# Designing a Nanobody Against an Aminoglycoside Acetyltransferase

A tryptophan on a helix is the landmark of this binding site. Large and aromatic, it offers a binder a broad greasy surface, but histidines sit close by, and beyond them the site turns polar and charged. The target is aminoglycoside N(6')-acetyltransferase type 1, an enzyme that inactivates aminoglycoside antibiotics by acetylating them. The binder is a nanobody, a single antibody domain that reaches its target mainly through three loops, CDR1 to CDR3.

Structures and outcomes alike are computed: with no laboratory measurement behind them, the effects are called from a structure prediction model's scoring of each interface. Residues are numbered sequentially along each chain.

Target sequence: MRPARDHELGQVASLRWHWVHDQPYGGANLPNHDDYVTAAAAWARTHGDSHVAFVARSSGSAIGMAWLALLERVPAPDRMQRLNGDLQSCYVLREFRGRGVGSRLVAAVLQEARRRGCEHVTVHASPLSVPMYERAGFEHNPELLWSVTDGP

Starting nanobody sequence: QVQLQESGGGLVQAGGSLRVSCAASGRKLYSFATAWFRQAPGKEREFLAAMGIAGDKFYGDSVRGRFTISRDYAKNSVDLQLDGLRPEDTAVYYCAASESVDEPYRAERYDYWGQGTQVTVSS

The predicted pose of the binder on its target:
Amino acid sequence: MRPARDHELGQVASLRWHWVHDQPYGGANLPNHDDYVTAAAAWARTHGDSHVAFVARSSGSAIGMAWLALLERVPAPDRMQRLNGDLQSCYVLREFRGRGVGSRLVAAVLQEARRRGCEHVTVHASPLSVPMYERAGFEHNPELLWSVTDGP
Amino acid sequence: QVQLQESGGGLVQAGGSLRVSCAASGRKLYSFATAWFRQAPGKEREFLAAMGIAGDKFYGDSVRGRFTISRDYAKNSVDLQLDGLRPEDTAVYYCAASESVDEPYRAERYDYWGQGTQVTVSS
């Protein structure tokens, strides 16, 4: 399993659209599928230096995707080039869940992050997905904090 | 439950073009793998084209380069553009749908079927 090629970014975008649609309250007001896919694939083609997509396939059909975002860190005295990764989604079509596809996508993200020299990879996991990430080697770190920035 | 209805069949001269359409009701087609098959009298049902849930396209060898599958999100339809038609393309054309994307070329994978639309190609 390797980073998606440019011609695969449409399928990656479609899978992300379906991920939102599968949310309990998210599917009713989704934007037009084809408009989203066109825009998101175009965005991805111009963001290959900062965002890497992954696609999983079965019998030639795209069945899962994941994203790795890359963030440059402020240089340290002993290391001028520093990079972190953030896993920004991992989605597998319902019929292919429970077959290790998600774990293989996460492993591919971590392998690519290692190849690029990322010091750490973070993920914002749903409660149901936390065990999968723990099995992949993610650890809880109480020193990582976040703050809401979009109002009261 | 999804219901499928084909349209756009008819009589066309060899070398001509037709567009067949499969309109869905009850559910949105983007949740399904969709396909087109055809069956001539006395022959087995033949795979023509399929589209996976994520938009992957698959074509049978006999129609690759001549037929094009597409999805019209606004009309909730899956269409097959038939170009370069030959008399041997004469058949009933069937639309099919499945929640599974595995083995898109196999008719057994599809749970929902339309009634079919006749395409007749004269020489």

The landmark is the target's W17, with H18 and H21 beside it and H33 nearby. In the starting model, CDR1 meets this aromatic patch. CDR2 covers the target's Q11 and L15 and reaches the strand residues R57, S61 and A62, while CDR3 lies near L93, E95 and F96. Each step below mutates the parent sequence, meaning the best design so far.

## Step 1: S31Y+V101F

S31, in CDR1, has no steady contact with the target. V101, in CDR3, rests against the target's S61, L93 and F96, and its backbone hydrogen-bonds to S61 and E95. If S31Y+V101F goes ahead, the parent sequence is predicted to be the better binder of the target, so it stays. The model places neither new side chain reliably, so no new contacts can be read. Both mutations add an aromatic ring, and the extra bulk may fit poorly, but the pair cannot be separated.

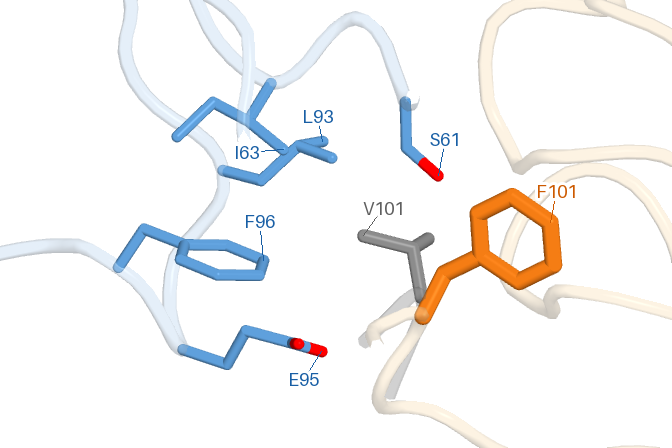
V101F, with the old side chain in gray, the new one in orange and the target's S61, I63, L93, E95 and F96 in blue. Throughout, dashed lines are the polar contacts of just the one model drawn; some don't hold up in repeat predictions, and the text doesn't count them.

## Step 2: F58H+E103D

F58, in CDR2, lies against the target's G60 and S61. E103, in CDR3, only grazes S59. Versus the parent sequence, F58H+E103D is predicted to bind about equally well, and the parent is kept. H58 still covers G60 but leaves S61, and D103 grazes S59 as before. Elsewhere, the binder's D56 loses its salt bridge with the target's R57 and D102 loses its hydrogen bond to S59, while D56 gains contact with A62. Why those losses cost so little is not clear from the contacts.

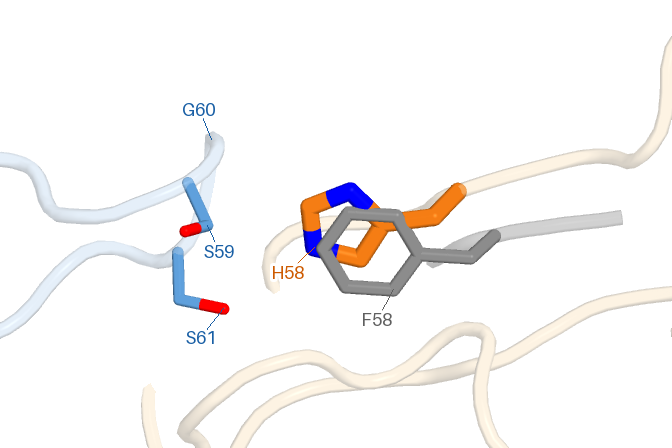
F58H beside the target's S59, G60 and S61.

## Step 3: A54G+F58R

A54, in CDR2, nestles against the target's Q11 and L15, and F58 sits on G60 and S61. The predicted outcome of A54G+F58R for engagement of the target is a large loss, and the parent sequence remains. Neither new residue has a dependable position in the model. Glycine removes the small methyl group that met Q11 and L15, and arginine replaces a greasy ring with a long charged chain; either change could contribute.

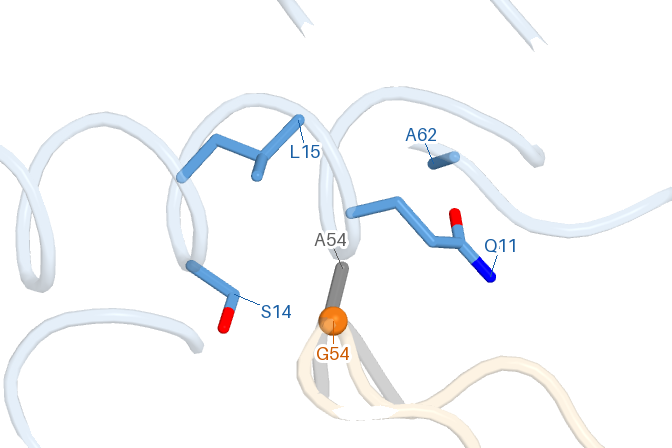
A54G laid onto the parent's pose, with the target's Q11, S14, L15 and A62.

## Step 4: I53N+A54M

I53, next to A54 in CDR2, covers the target's H18 and L93, while A54 again meets Q11 and L15. The I53N+A54M variant is predicted to lose much of its affinity for the target, and the parent sequence stays. The modelled placement is too uncertain to show what N53 or M54 touches. Asparagine is a polar substitute for a greasy side chain, and methionine is much larger than alanine, so both are plausible causes.

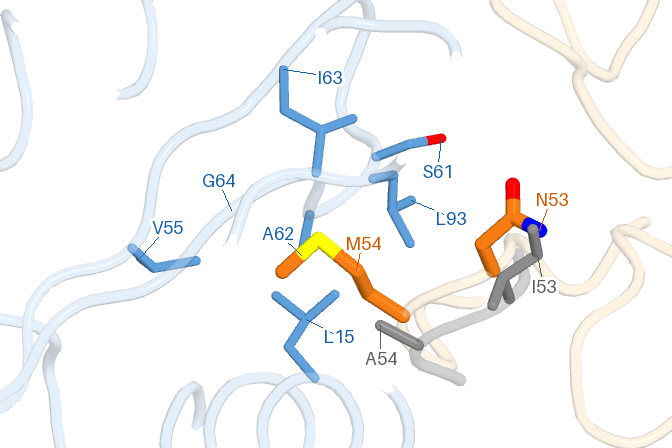
I53N and A54M laid onto the parent's pose, with the target's L15, V55, S61, A62, I63, G64 and L93.

## Step 5: Y30V+A107P

Y30, in CDR1, lies against the target's W17 and H21, and its backbone hydrogen-bonds to H18. A107, in CDR3, has no steady contact. For the Y30V+A107P variant, the interface with the target is predicted to bind much better, and this variant becomes the parent sequence. V30 keeps W17 and the backbone bond, gives up H21, and now meets H18 and H33. The binder's Y73, a framework residue, gains contact with W17 and a backbone hydrogen bond to D34, while D56 loses its packing against Q11. The smaller valine may let the surfaces settle closer, but P107, which touches nothing steadily, could also help by stiffening its loop.

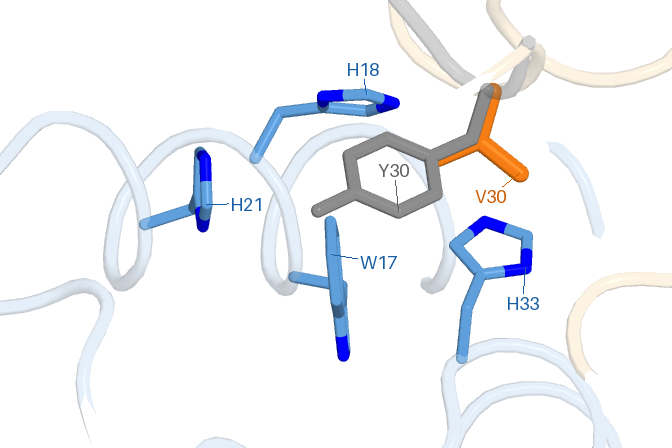
Y30V beside the target's W17, H18, H21 and H33.

## Step 6: S31D+D102A

In the new parent, S31 brushes the target's H18, and D102 lightly meets S59 and E95. Under S31D+D102A, predicted affinity for the target goes up, and the double mutant is carried forward. D31 still only brushes H18, A102 keeps a faint contact with E95, and V30 no longer rests on H18. One plausible reason is electrostatic: D102A takes a negative charge away from the target's negative E95. The step alone cannot say which mutation matters.

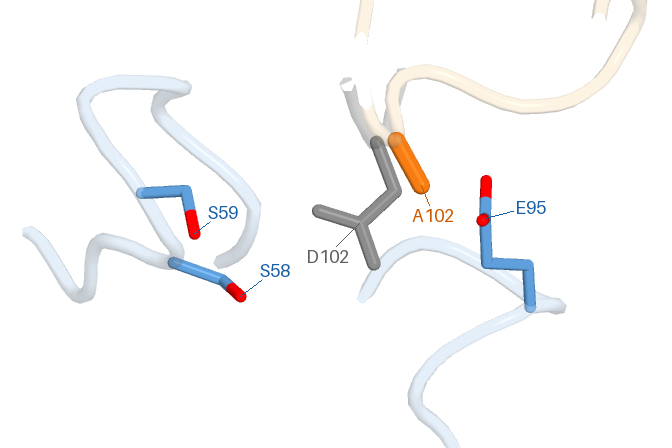
D102A beside the target's S58, S59 and E95.

## Step 7: G52M

G52, in CDR2, has no steady contact with the target. If G52M goes ahead, the parent sequence is predicted to be outperformed as a binder of the target, so M52 joins the parent. The methionine makes slight contact with the target's S61, while the binder's F58 lets go of that same serine. The mutation acts alone, so the predicted gain belongs to it. Methionine's added greasy surface may help, though so light a contact explains little.

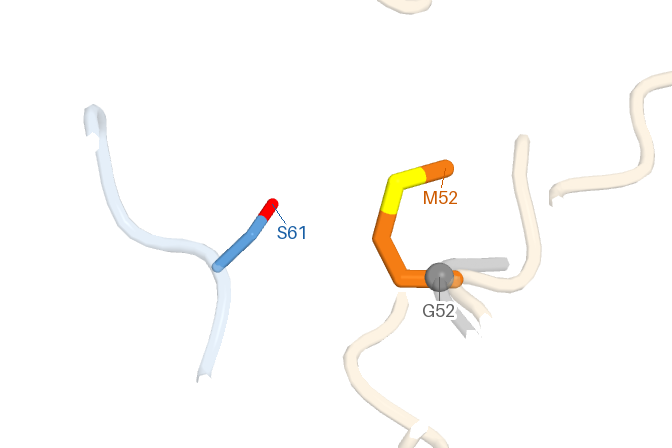
G52M beside the target's S61.

## Step 8: I53F+S100H

I53 covers the target's H18 and L93, and S100, in CDR3, hydrogen-bonds to E95. Versus the parent sequence, I53F+S100H is predicted to bind far worse, and the parent is kept. F53 stays on L93 but loses H18. H100 lies against E95 without the hydrogen bond, and the binder's V101 moves off S61. Both new side chains are bulkier, which may disturb a close fit, but the blame cannot be divided.

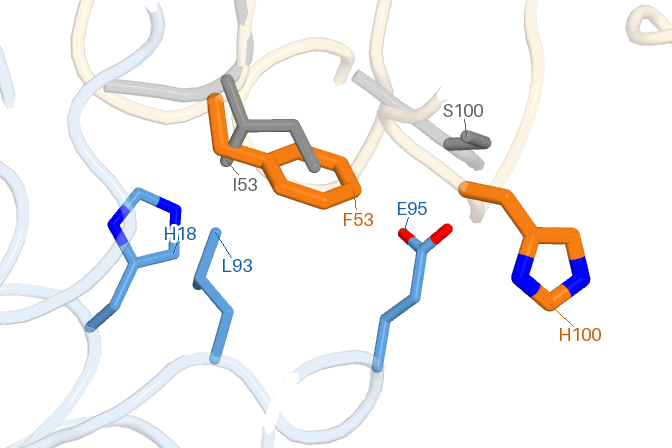
I53F and S100H beside the target's H18, L93 and E95.

## Step 9: D56E

D56, in CDR2, has a salt bridge with the target's R57. Its side chain also hydrogen-bonds to Q11 and to the backbone of A62, and it packs against Q11 and S61. The predicted outcome of D56E for engagement of the target is a large loss, and the parent sequence stays. E56 keeps the salt bridge and the bond to A62's backbone, and adds packing against A62, but it loses the hydrogen bond to Q11. The charge is unchanged, so the longer side chain is the likely problem.

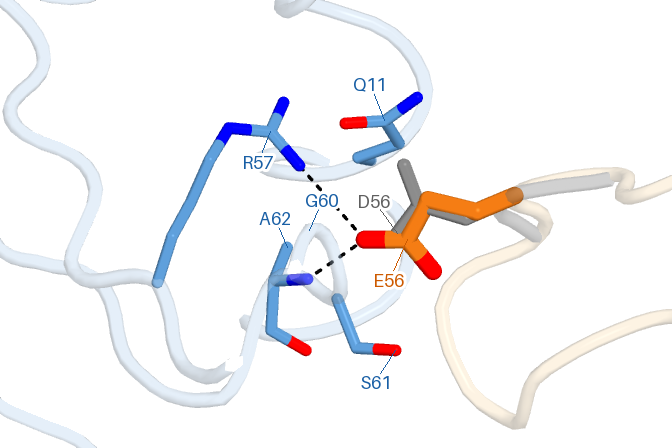
D56E beside the target's Q11, R57, G60, S61 and A62.

## Step 10: D31R

D31 only brushes the target's H18. The D31R variant is predicted to keep about the same affinity as the parent sequence, which is retained. R31 makes far more contact: a hydrogen bond to H18, packing against H18 and H21, and a salt bridge with the target's D22. V30 also regains H18, while V101 loses S61. The new contacts may be offset by costs elsewhere.

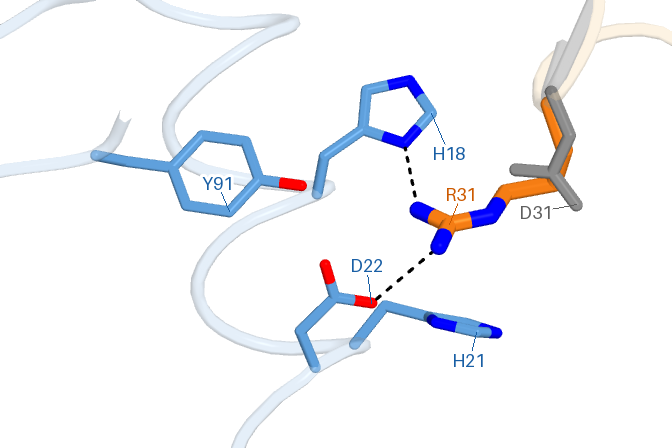
D31R beside the target's H18, H21, D22 and Y91.

## Step 11: D31E

The same residue, D31, with its light touch on the target's H18, is mutated again. For the D31E variant, the interface with the target is predicted to bind about as before, and the parent sequence does not change. E31 brushes H18 just as D31 does. The negative charge is preserved, and at this loosely packed position the extra length seems to matter little.

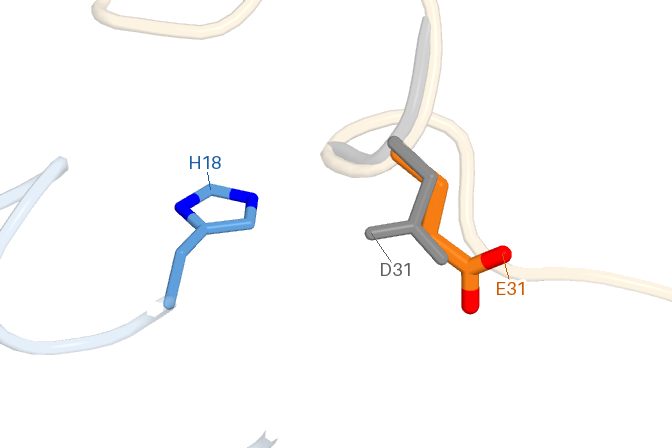
D31E beside the target's H18.

## Step 12: V30H+A54T

V30 lies against the target's W17 and H33, with its backbone bonded to H18, and A54 sits on Q11 and L15. Under V30H+A54T, predicted affinity for the target goes down sharply, and the parent sequence holds. Neither replacement can be located with confidence. Both are more polar than the residues they replace, which may suit these greasy contacts poorly, but the two effects are not separated.

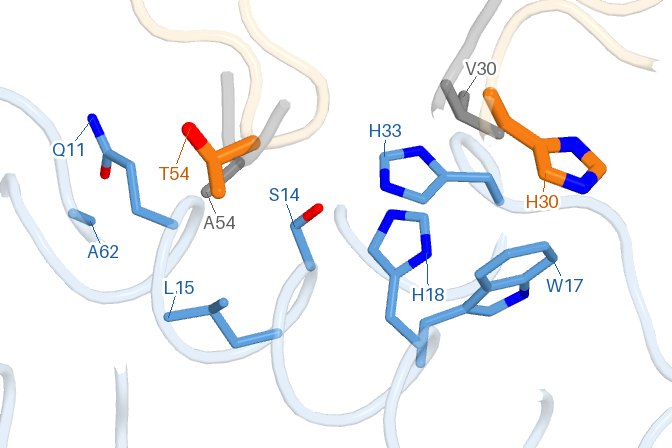
V30H and A54T, with the target's Q11, S14, L15, W17, H18, H33 and A62.

## Step 13: I53L+A54I

I53 covers the target's H18 and L93, and A54 meets Q11 and L15. If I53L+A54I goes ahead, the parent sequence is predicted to be by far the better binder of the target, and it stays. The model gives no trustworthy position for L53 or I54. Both replacements are greasy, so lost greasiness cannot be the cause; shape and size are likelier.

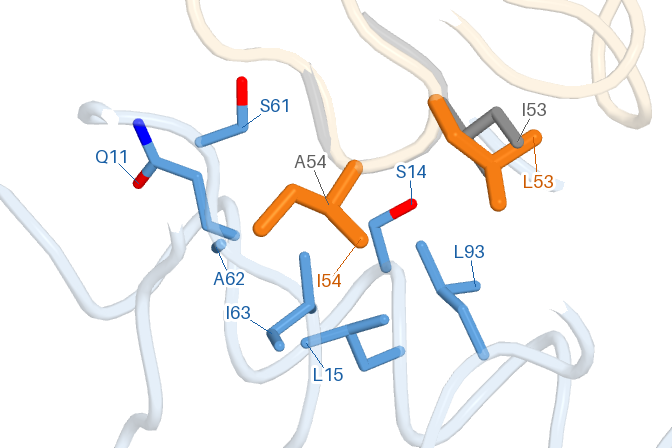
I53L and A54I laid onto the parent's pose, with the target's Q11, S14, L15, S61, A62, I63 and L93.

## Step 14: A54I+E99D

A54 keeps its place against the target's Q11 and L15, while E99, in CDR3, grazes E95. Versus the parent sequence, A54I+E99D is predicted to bind far worse, and the parent remains. Again the new residues are not placed reliably. Isoleucine's bulk is a reasonable suspect, since E99D is a milder change that keeps the charge, but the pair leaves this unproven.

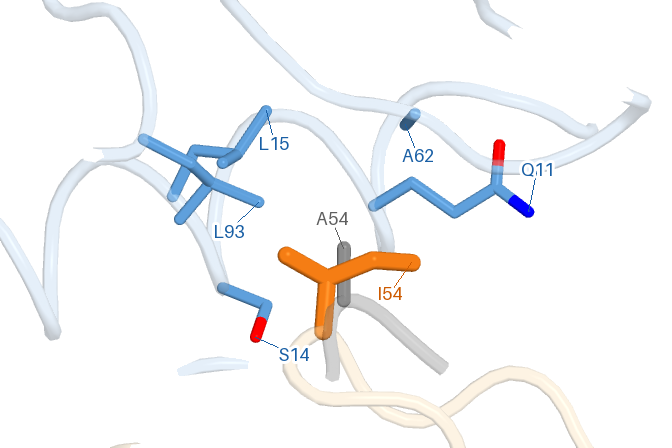
A54I beside the target's Q11, S14, L15, A62 and L93.

## Step 15: D31S

D31, brushing the target's H18, is mutated back to the serine of the starting sequence. The predicted outcome of D31S for engagement of the target is a loss, and the parent sequence keeps D31. S31 touches H18 just as lightly, and other binder residues even gain contacts: V30 with H18, A54 with A62 and Y73 with D34. The contacts therefore do not explain the loss, though serine's lack of charge may. The result also suggests that S31D contributed to the gain in step 6.

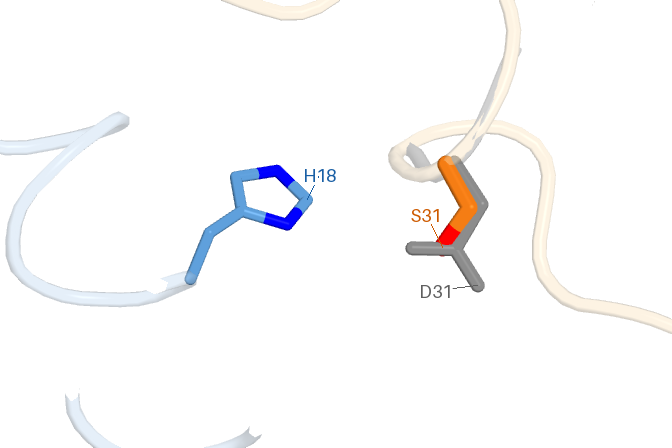
D31S beside the target's H18.

## Step 16: V30W

V30 rests on the target's W17 and H33, and its backbone bonds to H18. The V30W variant is predicted to lose much of its affinity for the target, so the parent sequence stands. W30 keeps W17 and the backbone bond but loses H33. The binder's Y73 gains D34 but leaves W17 and N32. Tryptophan's bulk probably pushes neighboring contacts aside.

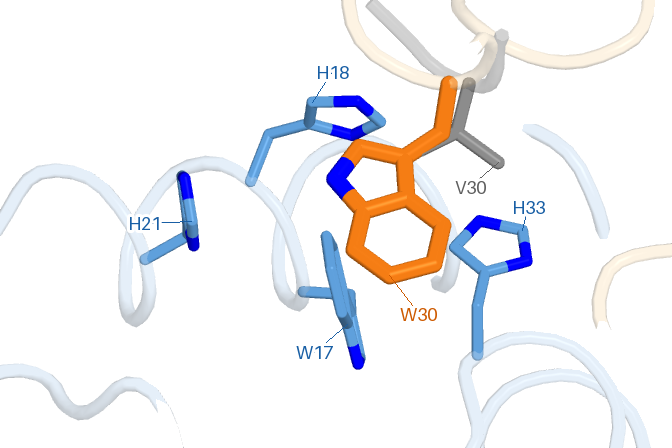
V30W beside the target's W17, H18, H21 and H33.

## The final sequence

The best design is the parent sequence left after step 16. It carries Y30V, S31D, G52M, D102A and A107P, and is predicted to bind far better than the starting nanobody.

Final nanobody sequence: QVQLQESGGGLVQAGGSLRVSCAASGRKLVDFATAWFRQAPGKEREFLAAMMIAGDKFYGDSVRGRFTISRDYAKNSVDLQLDGLRPEDTAVYYCAASESVAEPYRPERYDYWGQGTQVTVSS

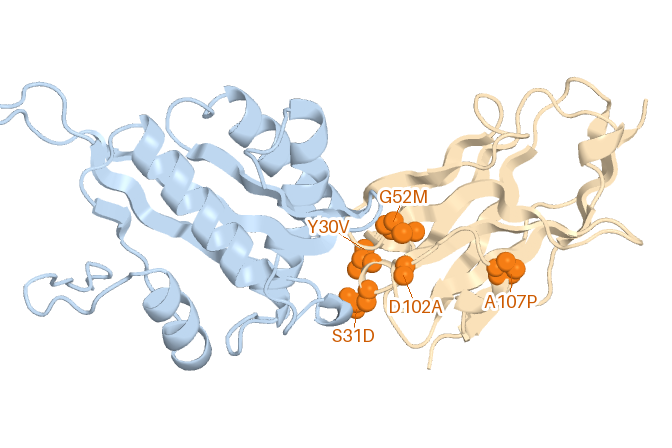
The whole final complex, with the target in pale blue, the binder in pale orange and the side chains that differ from the start as orange spheres.

## What this target wants from a binder

The predictions favor a small, greasy residue at position 30, facing the target's W17 and H33. Valine does well there; tryptophan alone is costly, and histidine fails in a pair. Y73 supports the same patch through W17, N32 and H33.

In CDR2, keep I53 over H18 and L93, and A54 against Q11 and L15. Every replacement tried at either position came with a large predicted loss, though always alongside another mutation. D56 is the clearest requirement: an acid of exactly this length, serving R57, Q11 and A62's backbone. Position 58 looks more tolerant, since histidine was accepted in a pair, while arginine's part in a failed pair is unresolved. Methionine at 52 is favored.

At position 31, a charged side chain is favored over serine, whichever its sign. In CDR3, S100 and V101 engage E95, S61 and F96, and the bulkier replacements tried there belonged to losing pairs. Avoid extra bulk where the fit is close, and be wary of placing negative charge near the target's E95 or D34; the binder's own D72 still sits close to D34.